# Designing a minibinder for a Vibrio DeoR/GlpR regulator

The target is a DeoR/GlpR family DNA-binding transcription regulator from Vibrio.

Target sequence: MFAEERHLLILEAIEQFGKVTTDDLASQFSVTKATIRNDLKKLEAKELLDRTYGGAMSKSKIQVEVNSDSRSDTNKVDKIRIGKKCAALIQHNQVVLLDTGTTTVHIASALKDKKNLTVITNDFEIAKILELFDGIKLYFLGGFVKNQYHCTYHDYYDAVLKTLNVDIAFVGVNAINSQGAFAADISLGKTKRLMCEQATRVVVCCDGDKFNKKSLSCFVDLKGINSIVTNQLPSNYFEYNDIEFVIAE

Starting binder: MTFLERLLQDPESVRAMERAVRRQMKRIRKRMDEIDGQSPEGAAWLDEEEKEMEELFAIATALVRILRRLR

A model of the two together, with the target as the first chain:
Amino acid sequence: MFAEERHLLILEAIEQFGKVTTDDLASQFSVTKATIRNDLKKLEAKELLDRTYGGAMSKSKIQVEVNSDSRSDTNKVDKIRIGKKCAALIQHNQVVLLDTGTTTVHIASALKDKKNLTVITNDFEIAKILELFDGIKLYFLGGFVKNQYHCTYHDYYDAVLKTLNVDIAFVGVNAINSQGAFAADISLGKTKRLMCEQATRVVVCCDGDKFNKKSLSCFVDLKGINSIVTNQLPSNYFEYNDIEFVIAE
Amino acid sequence: MTFLERLLQDPESVRAMERAVRRQMKRIRKRMDEIDGQSPEGAAWLDEEEKEMEELFAIATALVRILRRLR
């Protein structure tokens, strides 16, 4: 089998399964692991895949945002677990930013028993939940509604957000990789960036399928992230600087 | 309580261990990128490094879970 034919079959396997291992490929093609490692190195140099320490995975495509109802059904159990773990990071008497998101909405649901919180959010489903809780002073960032996304946006926001100092911000992502965290929408990316800038501690909340991907707008570098709360530690987590990972199970 | 059990109850000690494991994983990855996998010696070395990386990831995952419980 020619190397070029083997490379095509490797890329087809990655497209079909999302990832492959060196061991499986060596067995499949009846070649040495050394041959497969060289193949993967060449394909990565052409930007056709990403290598892992025991194989390769598909090169991430630009993630496109879908509406909030469709996203809330995906991985719902994991999002609830992440939300509860994030809520456990919130102390009484804090000022908290909650970003819009299908994961961050589950943080709001877990705040019933917190006392003397000030919560700032642009998500009106989050605001609806928190309005019912006696221990929370809610600051809703109003503006134009982003239809079907349960949130607002407005350039006026920038002026208000810049005057705020908060203890902790919880932000969702469309993707995250060794460059930083990404949003699929430029306007929401601007708001997320400002939330990160105004907070002493920045926590990214995401399920495991967001890792090693990219999307339209990088809103924060890894240096600007203090913690990642996720249901699954990525195998390349050592590439994420010294960020503290919290596993929500 | 044994000395090890006391260490695993101390968040700062567990954080230090997790950071050390993460640093070792970074070093191994860098060595793997520098090894010529075409020679028999290089191929054998990469096999050993991949095995060590898998073991370190298992240890890292356990330490991250311990930190979660200590919070």

All structures and binding changes here are computed, not measured, and reflect how a structure prediction model rates each variant's interface.

## Along helix 3

Phe57Lys replaces a ring on binder helix 3 that lies against the target's Leu233, Pro234, Ser235 and Tyr237. Predicted binding is greatly reduced relative to the start, and the model cannot place the binder reliably. This largely nonpolar patch probably accommodates a charge poorly.

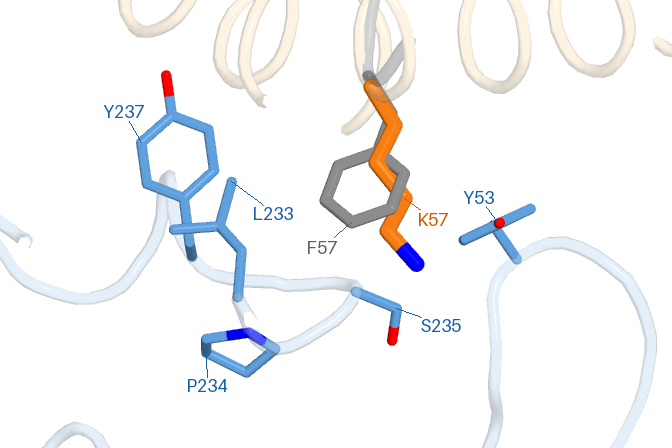
Phe57Lys, with the old side chain gray, the new one orange, and target residues Tyr53, Leu233, Pro234, Ser235 and Tyr237 blue. These views use one predicted model apiece and draw its polar contacts as dashes; some don't hold up in repeat predictions, and the text doesn't count them.

Glu50Ser shortens a helix 3 acid that forms salt bridges with target Lys33 and Arg37. Predicted binding is essentially unchanged. Serine only grazes target Tyr53, and binder Asp47 also loses its bridge to target Lys33, so these charge pairs appear dispensable.

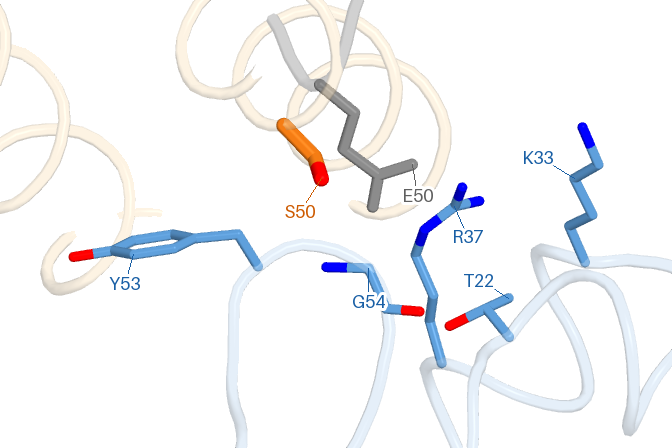
Glu50Ser beside target Lys33, Arg37 and Tyr53.

Leu46Gln comes paired with Arg71Gln. Binder Leu46, on helix 3, rests on target Arg37, while the terminal Arg71 bridges to target Glu244 and sits near target Arg201. The pair sharply reduces predicted binding. No dependable placement emerges, so the contacts cannot tell us which replacement is responsible.

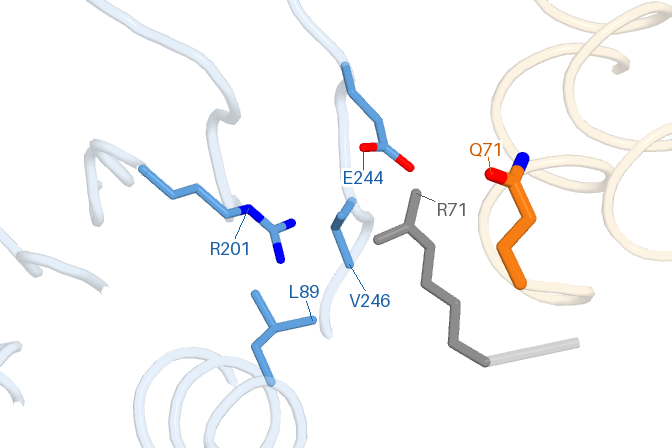
Arg71Gln, with the variant overlaid on the earlier design's pose, near target Arg201, Glu244 and Val246.

Arg65Ser replaces a helix 3 arginine that lies against target Glu249 in a salt bridge. Predicted binding is reduced. Serine hardly reaches the glutamate, and the likely problem is that nothing compensates for the lost contact. The start remains the running best.

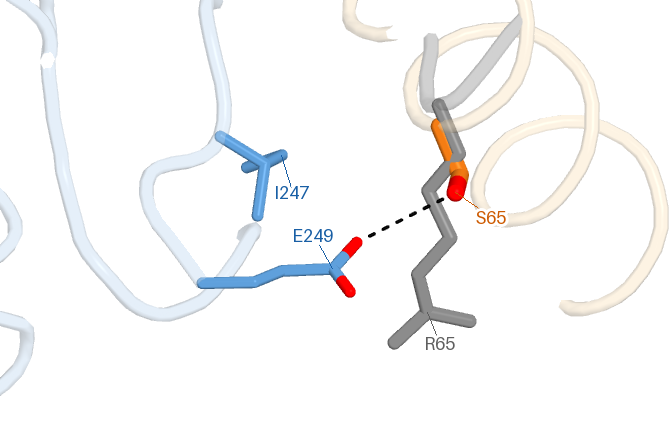
Arg65Ser with target Ile247 and Glu249.

## Helix 2 and the C-terminal end

Arg29Lys and Arg71Phe are made together. On helix 2, Arg29 touches target Phe238 close to target Arg51; Arg71 pairs with target Glu244 close to target Arg201. Predicted binding improves, and this becomes the running best.

Lys29 keeps the Phe238 contact, while Phe71 only brushes Glu244. Binder Met32 now meets target Tyr53, and binder Asp33 loses its bridge to target Arg51. Relief of positive-charge repulsion is plausible at either site, but neither replacement can be credited alone.

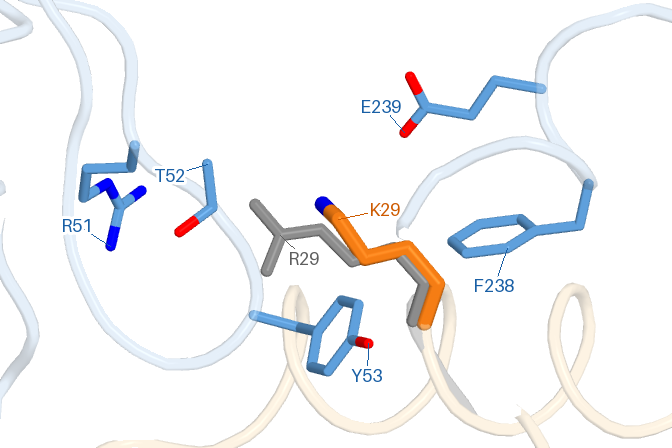
Arg29Lys among target Arg51, Tyr53 and Phe238.

Arg22His alters a helix 2 residue that lies across target Tyr237, Phe238 and Asp242 and hydrogen-bonds to the target backbone at Asn241 and Ile243. Here predicted binding is reduced. Histidine retains the aromatic contacts and the Asn241 bond, but binder Glu18 no longer packs against Tyr237. The cost may come from losing Asp242 and Ile243 without a neighbouring side chain stepping in.

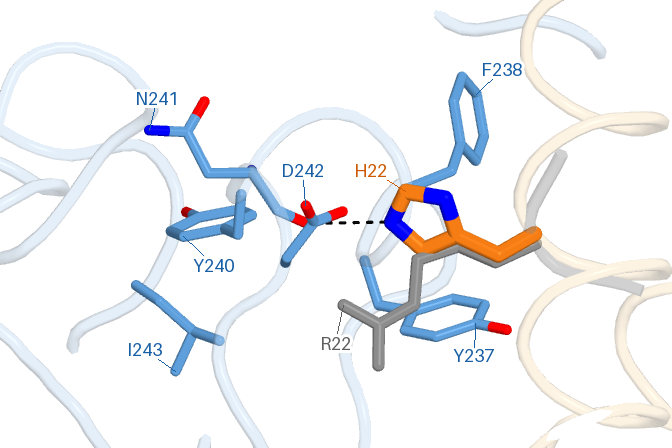
Arg22His with target Tyr237, Phe238, Asn241, Asp242 and Ile243.

Arg68Thr, late in helix 3, replaces an arginine pressed against the similarly charged target Lys85. Predicted binding is improved, and the replacement is carried forward. Threonine touches target Lys85 and Val246 and hydrogen-bonds to the backbone of target Ile247, while binder Arg15 gains a salt bridge to target Glu244. A short, neutral side chain probably removes repulsion while fitting closely against this strand.

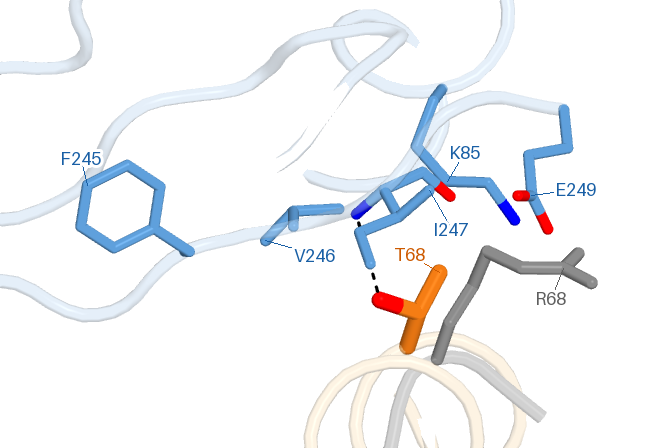
Arg68Thr beside target Lys85, Val246 and Ile247.

## The packing faces of helices 2 and 3

Leu46Met exchanges the binder leucine resting on target Arg37 for a more flexible nonpolar residue. This leaves predicted binding about the same. Methionine makes the same contact, suggesting that either can cover the arginine's hydrocarbon stem. Leucine stays.

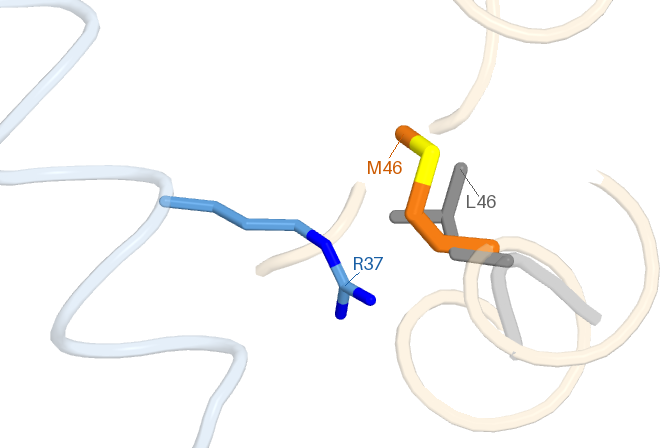
Leu46Met next to target Arg37.

Arg15Ala and Met25Trp both fall on helix 2, where Arg15 bridges to target Glu244 and Met25 sits against target Tyr237 and Phe238. Predicted binding is greatly reduced.

Ala15 has no lasting contact, and Trp25 lies against target Tyr53 and Phe238. Binder Arg22 loses target Asp242 and Ile243, and binder Met32 loses Tyr53, although binder Phe71 settles onto Glu244. The bulky indole may displace its neighbours, but its effect cannot be separated from that of the missing bridge.

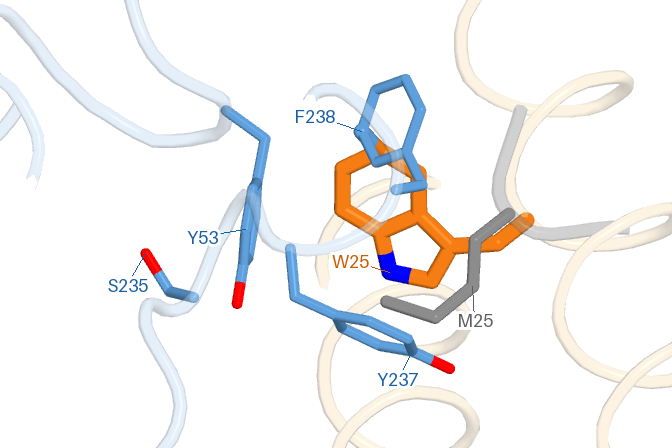
Met25Trp among target Tyr53, Tyr237 and Phe238.

Phe57Val puts a smaller hydrophobic residue where the binder's ring covers target Leu233, Pro234, Ser235 and Tyr237. The result is reduced predicted binding. Valine reaches only Ser235, which suggests that the patch needs size as well as nonpolar character.

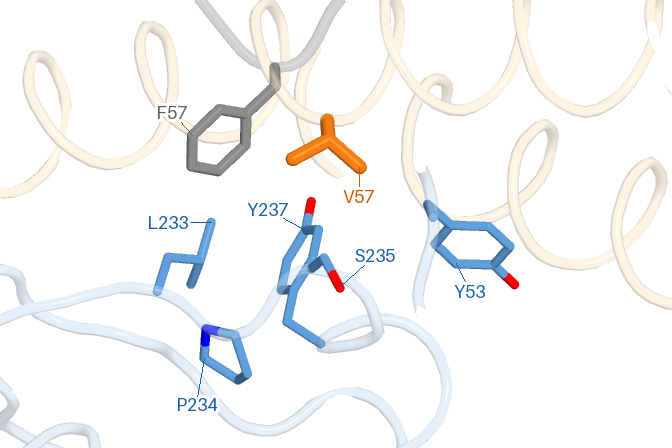
Phe57Val with target Leu233, Pro234, Ser235 and Tyr237.

Thr61Glu lengthens a helix 3 residue that only skims target Leu233 and Ile247. Predicted binding is effectively unchanged. Glutamate leans on Leu233 and binder Arg65 picks up Ile247, but placing a charge by nonpolar groups may offset the added packing. Threonine is retained.

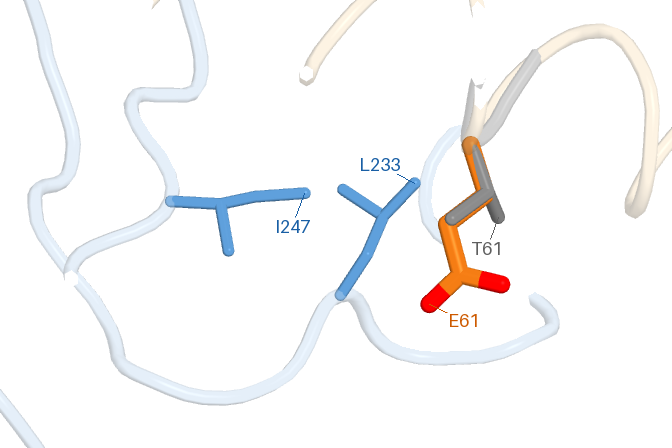
Thr61Glu near target Leu233 and Ile247.

Lys26Tyr replaces a helix 2 lysine that touches target Phe238 and bridges to target Asp242. There is no appreciable change in predicted binding, and the running best stands. Tyrosine keeps Phe238, and binder Phe71 gains contact with target Val246. The lysine's salt bridge seems not to be essential.

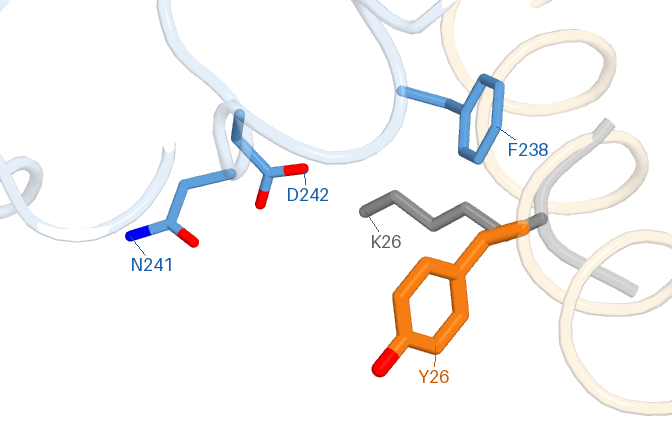
Lys26Tyr beside target Phe238 and Asp242.

Glu49Ala trims a helix 3 acid that has no persistent contact with the target. Predicted binding improves, making this the running best. Alanine has no steady partner either, and binder Met25 loses its contact with target Tyr237, so the contacts do not explain the gain. Alanine's preference for helices is one possibility.

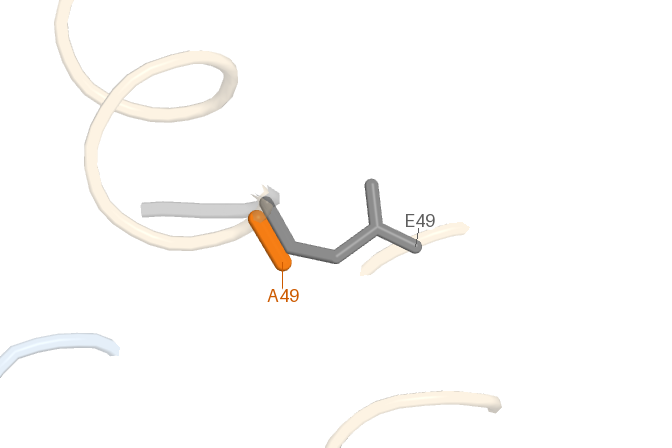
Glu49Ala, with no target residue near enough to be drawn.

## The target's C-terminal stretch and Arg37

Arg22Ala removes the binder side chain that spans target Tyr237, Phe238 and Asp242 and bonds to the backbone of target Asn241 and Ile243. Predicted binding is about unchanged, and arginine stays.

Alanine touches only Tyr237, but its neighbours rearrange. Binder Arg15 leaves target Glu244 for the Asp242 backbone, and binder Arg19 bridges to Asp242 in place of binder Lys26. This compensation, absent with histidine, may explain why the smaller residue is tolerated.

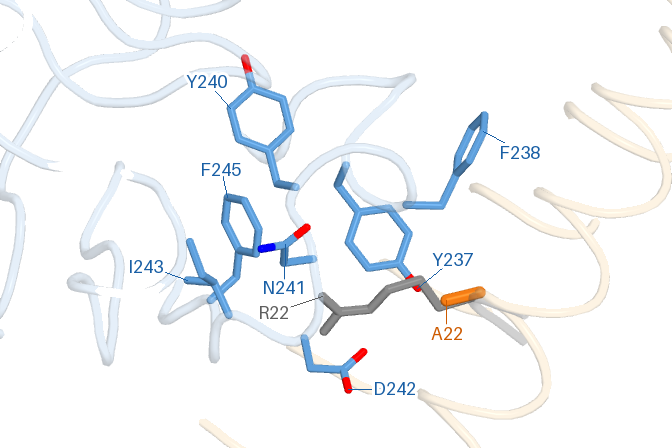
Arg22Ala with target Tyr237, Phe238, Asn241, Asp242 and Ile243.

Phe57Ala leaves a methyl group in place of the binder ring over target Leu233, Pro234, Ser235 and Tyr237. Predicted binding is reduced. Alanine makes only a glancing contact with target Tyr53 and, like valine, probably leaves too much of the patch uncovered.

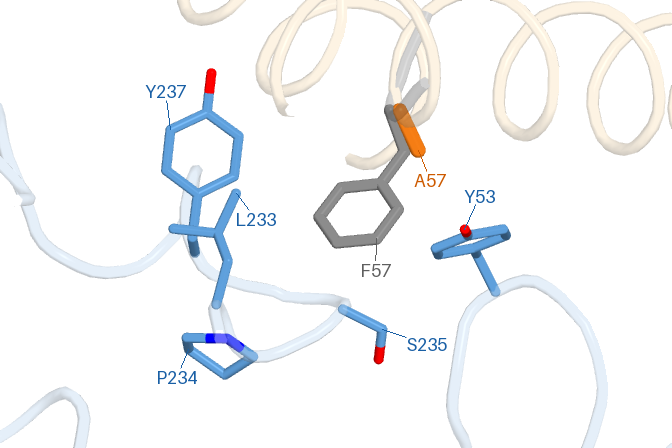
Phe57Ala with target Tyr53, Leu233, Pro234, Ser235 and Tyr237.

Arg65Ile swaps the binder's partner for target Glu249 for a branched nonpolar residue. Predicted binding holds roughly level, and the replacement is not kept. Isoleucine rests on target Ile247 while binder Arg69 takes over the Glu249 bridge, apparently supplying the compensation that the serine variant lacks.

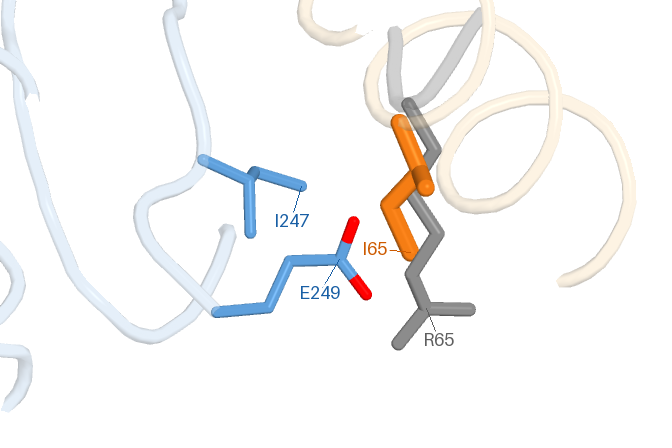
Arg65Ile beside target Ile247 and Glu249.

Ile35Val, at a binder loop position with no stable target contact, is combined with Leu46Tyr, at the position lying on target Arg37. Predicted binding is much the same, so neither is carried forward. Val35 stays free of steady contact and Tyr46 still covers Arg37, which may be all this site needs. Binder Phe71 gains target Val246, while binder Lys29 loses target Tyr53 and binder Glu50 loses its bridge to target Lys33.

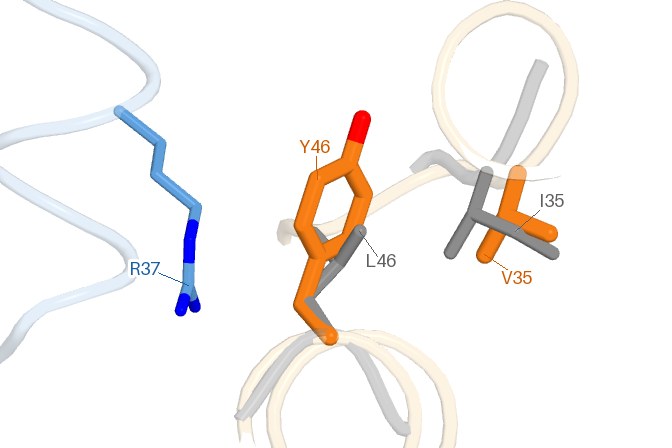
Leu46Tyr and Ile35Val, shown with target Arg37.

Arg22Lys and Arg65His replace the binder arginines that engage, respectively, the target's Tyr237–Ile243 region and its Glu249. Together they reduce predicted binding.

Lys22 keeps target Tyr237, Phe238 and Asn241 but loses Asp242 and Ile243, and binder Lys26 loses its Asp242 bridge. His65 touches target Ile247 and hydrogen-bonds to Glu249. The resemblance to Arg22His points toward position 22, though either replacement could contribute.

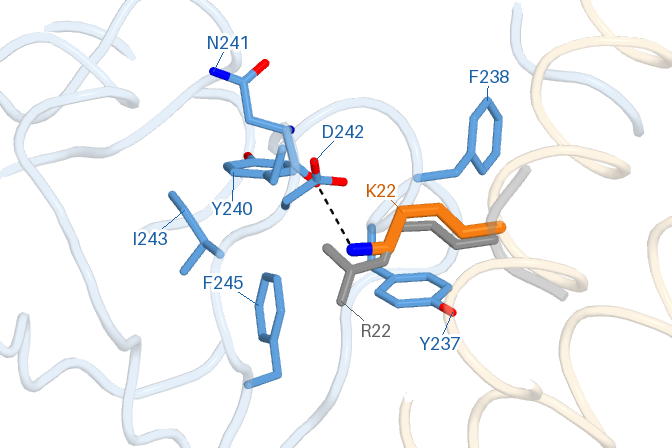
Arg22Lys with target Tyr237, Phe238, Asn241, Asp242 and Ile243.

## The whole interface

The best design carries Arg29Lys, Glu49Ala, Arg68Thr and Arg71Phe. Its predicted binding is greatly improved over the start, and its interface is modelled with confidence.

Final binder: MTFLERLLQDPESVRAMERAVRRQMKRIKKRMDEIDGQSPEGAAWLDEAEKEMEELFAIATALVRILTRLF

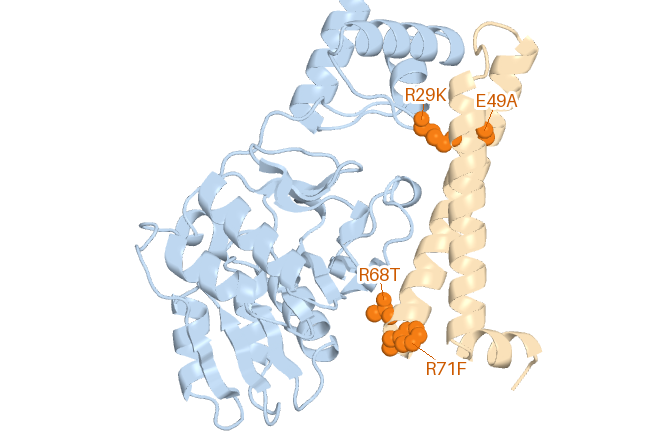
The final complex, with the target pale blue, the binder pale orange, and side chains that differ from the start as orange spheres.

The predictions favor a large aromatic residue at binder position 57, covering the target patch from Leu233 to Tyr237. Small side chains do worse there, and lysine far worse. At binder position 68 they favor a short, neutral hydrogen-bonding residue such as threonine over an arginine beside target Lys85.

On helix 2, the favored arrangement sets Arg22, Met25 and Lys29 against target Phe238, with the arginine reaching the target loop from Asn241 to Ile243. On helix 3, Arg65 pairs with target Glu249. Either arginine is replaced without predicted loss only in variants where neighbours pick up contacts with the same part of the target. Lys29 with Phe71 is favored as a pair, and Ala49 for reasons the contacts leave open.

Binder positions 26, 50 and 61 tolerate the replacements tried, and position 46 accepts leucine, methionine or tyrosine. The predictions argue against His22 and Ser65, and against the combinations Gln46 with Gln71, Ala15 with Trp25, and Lys22 with His65.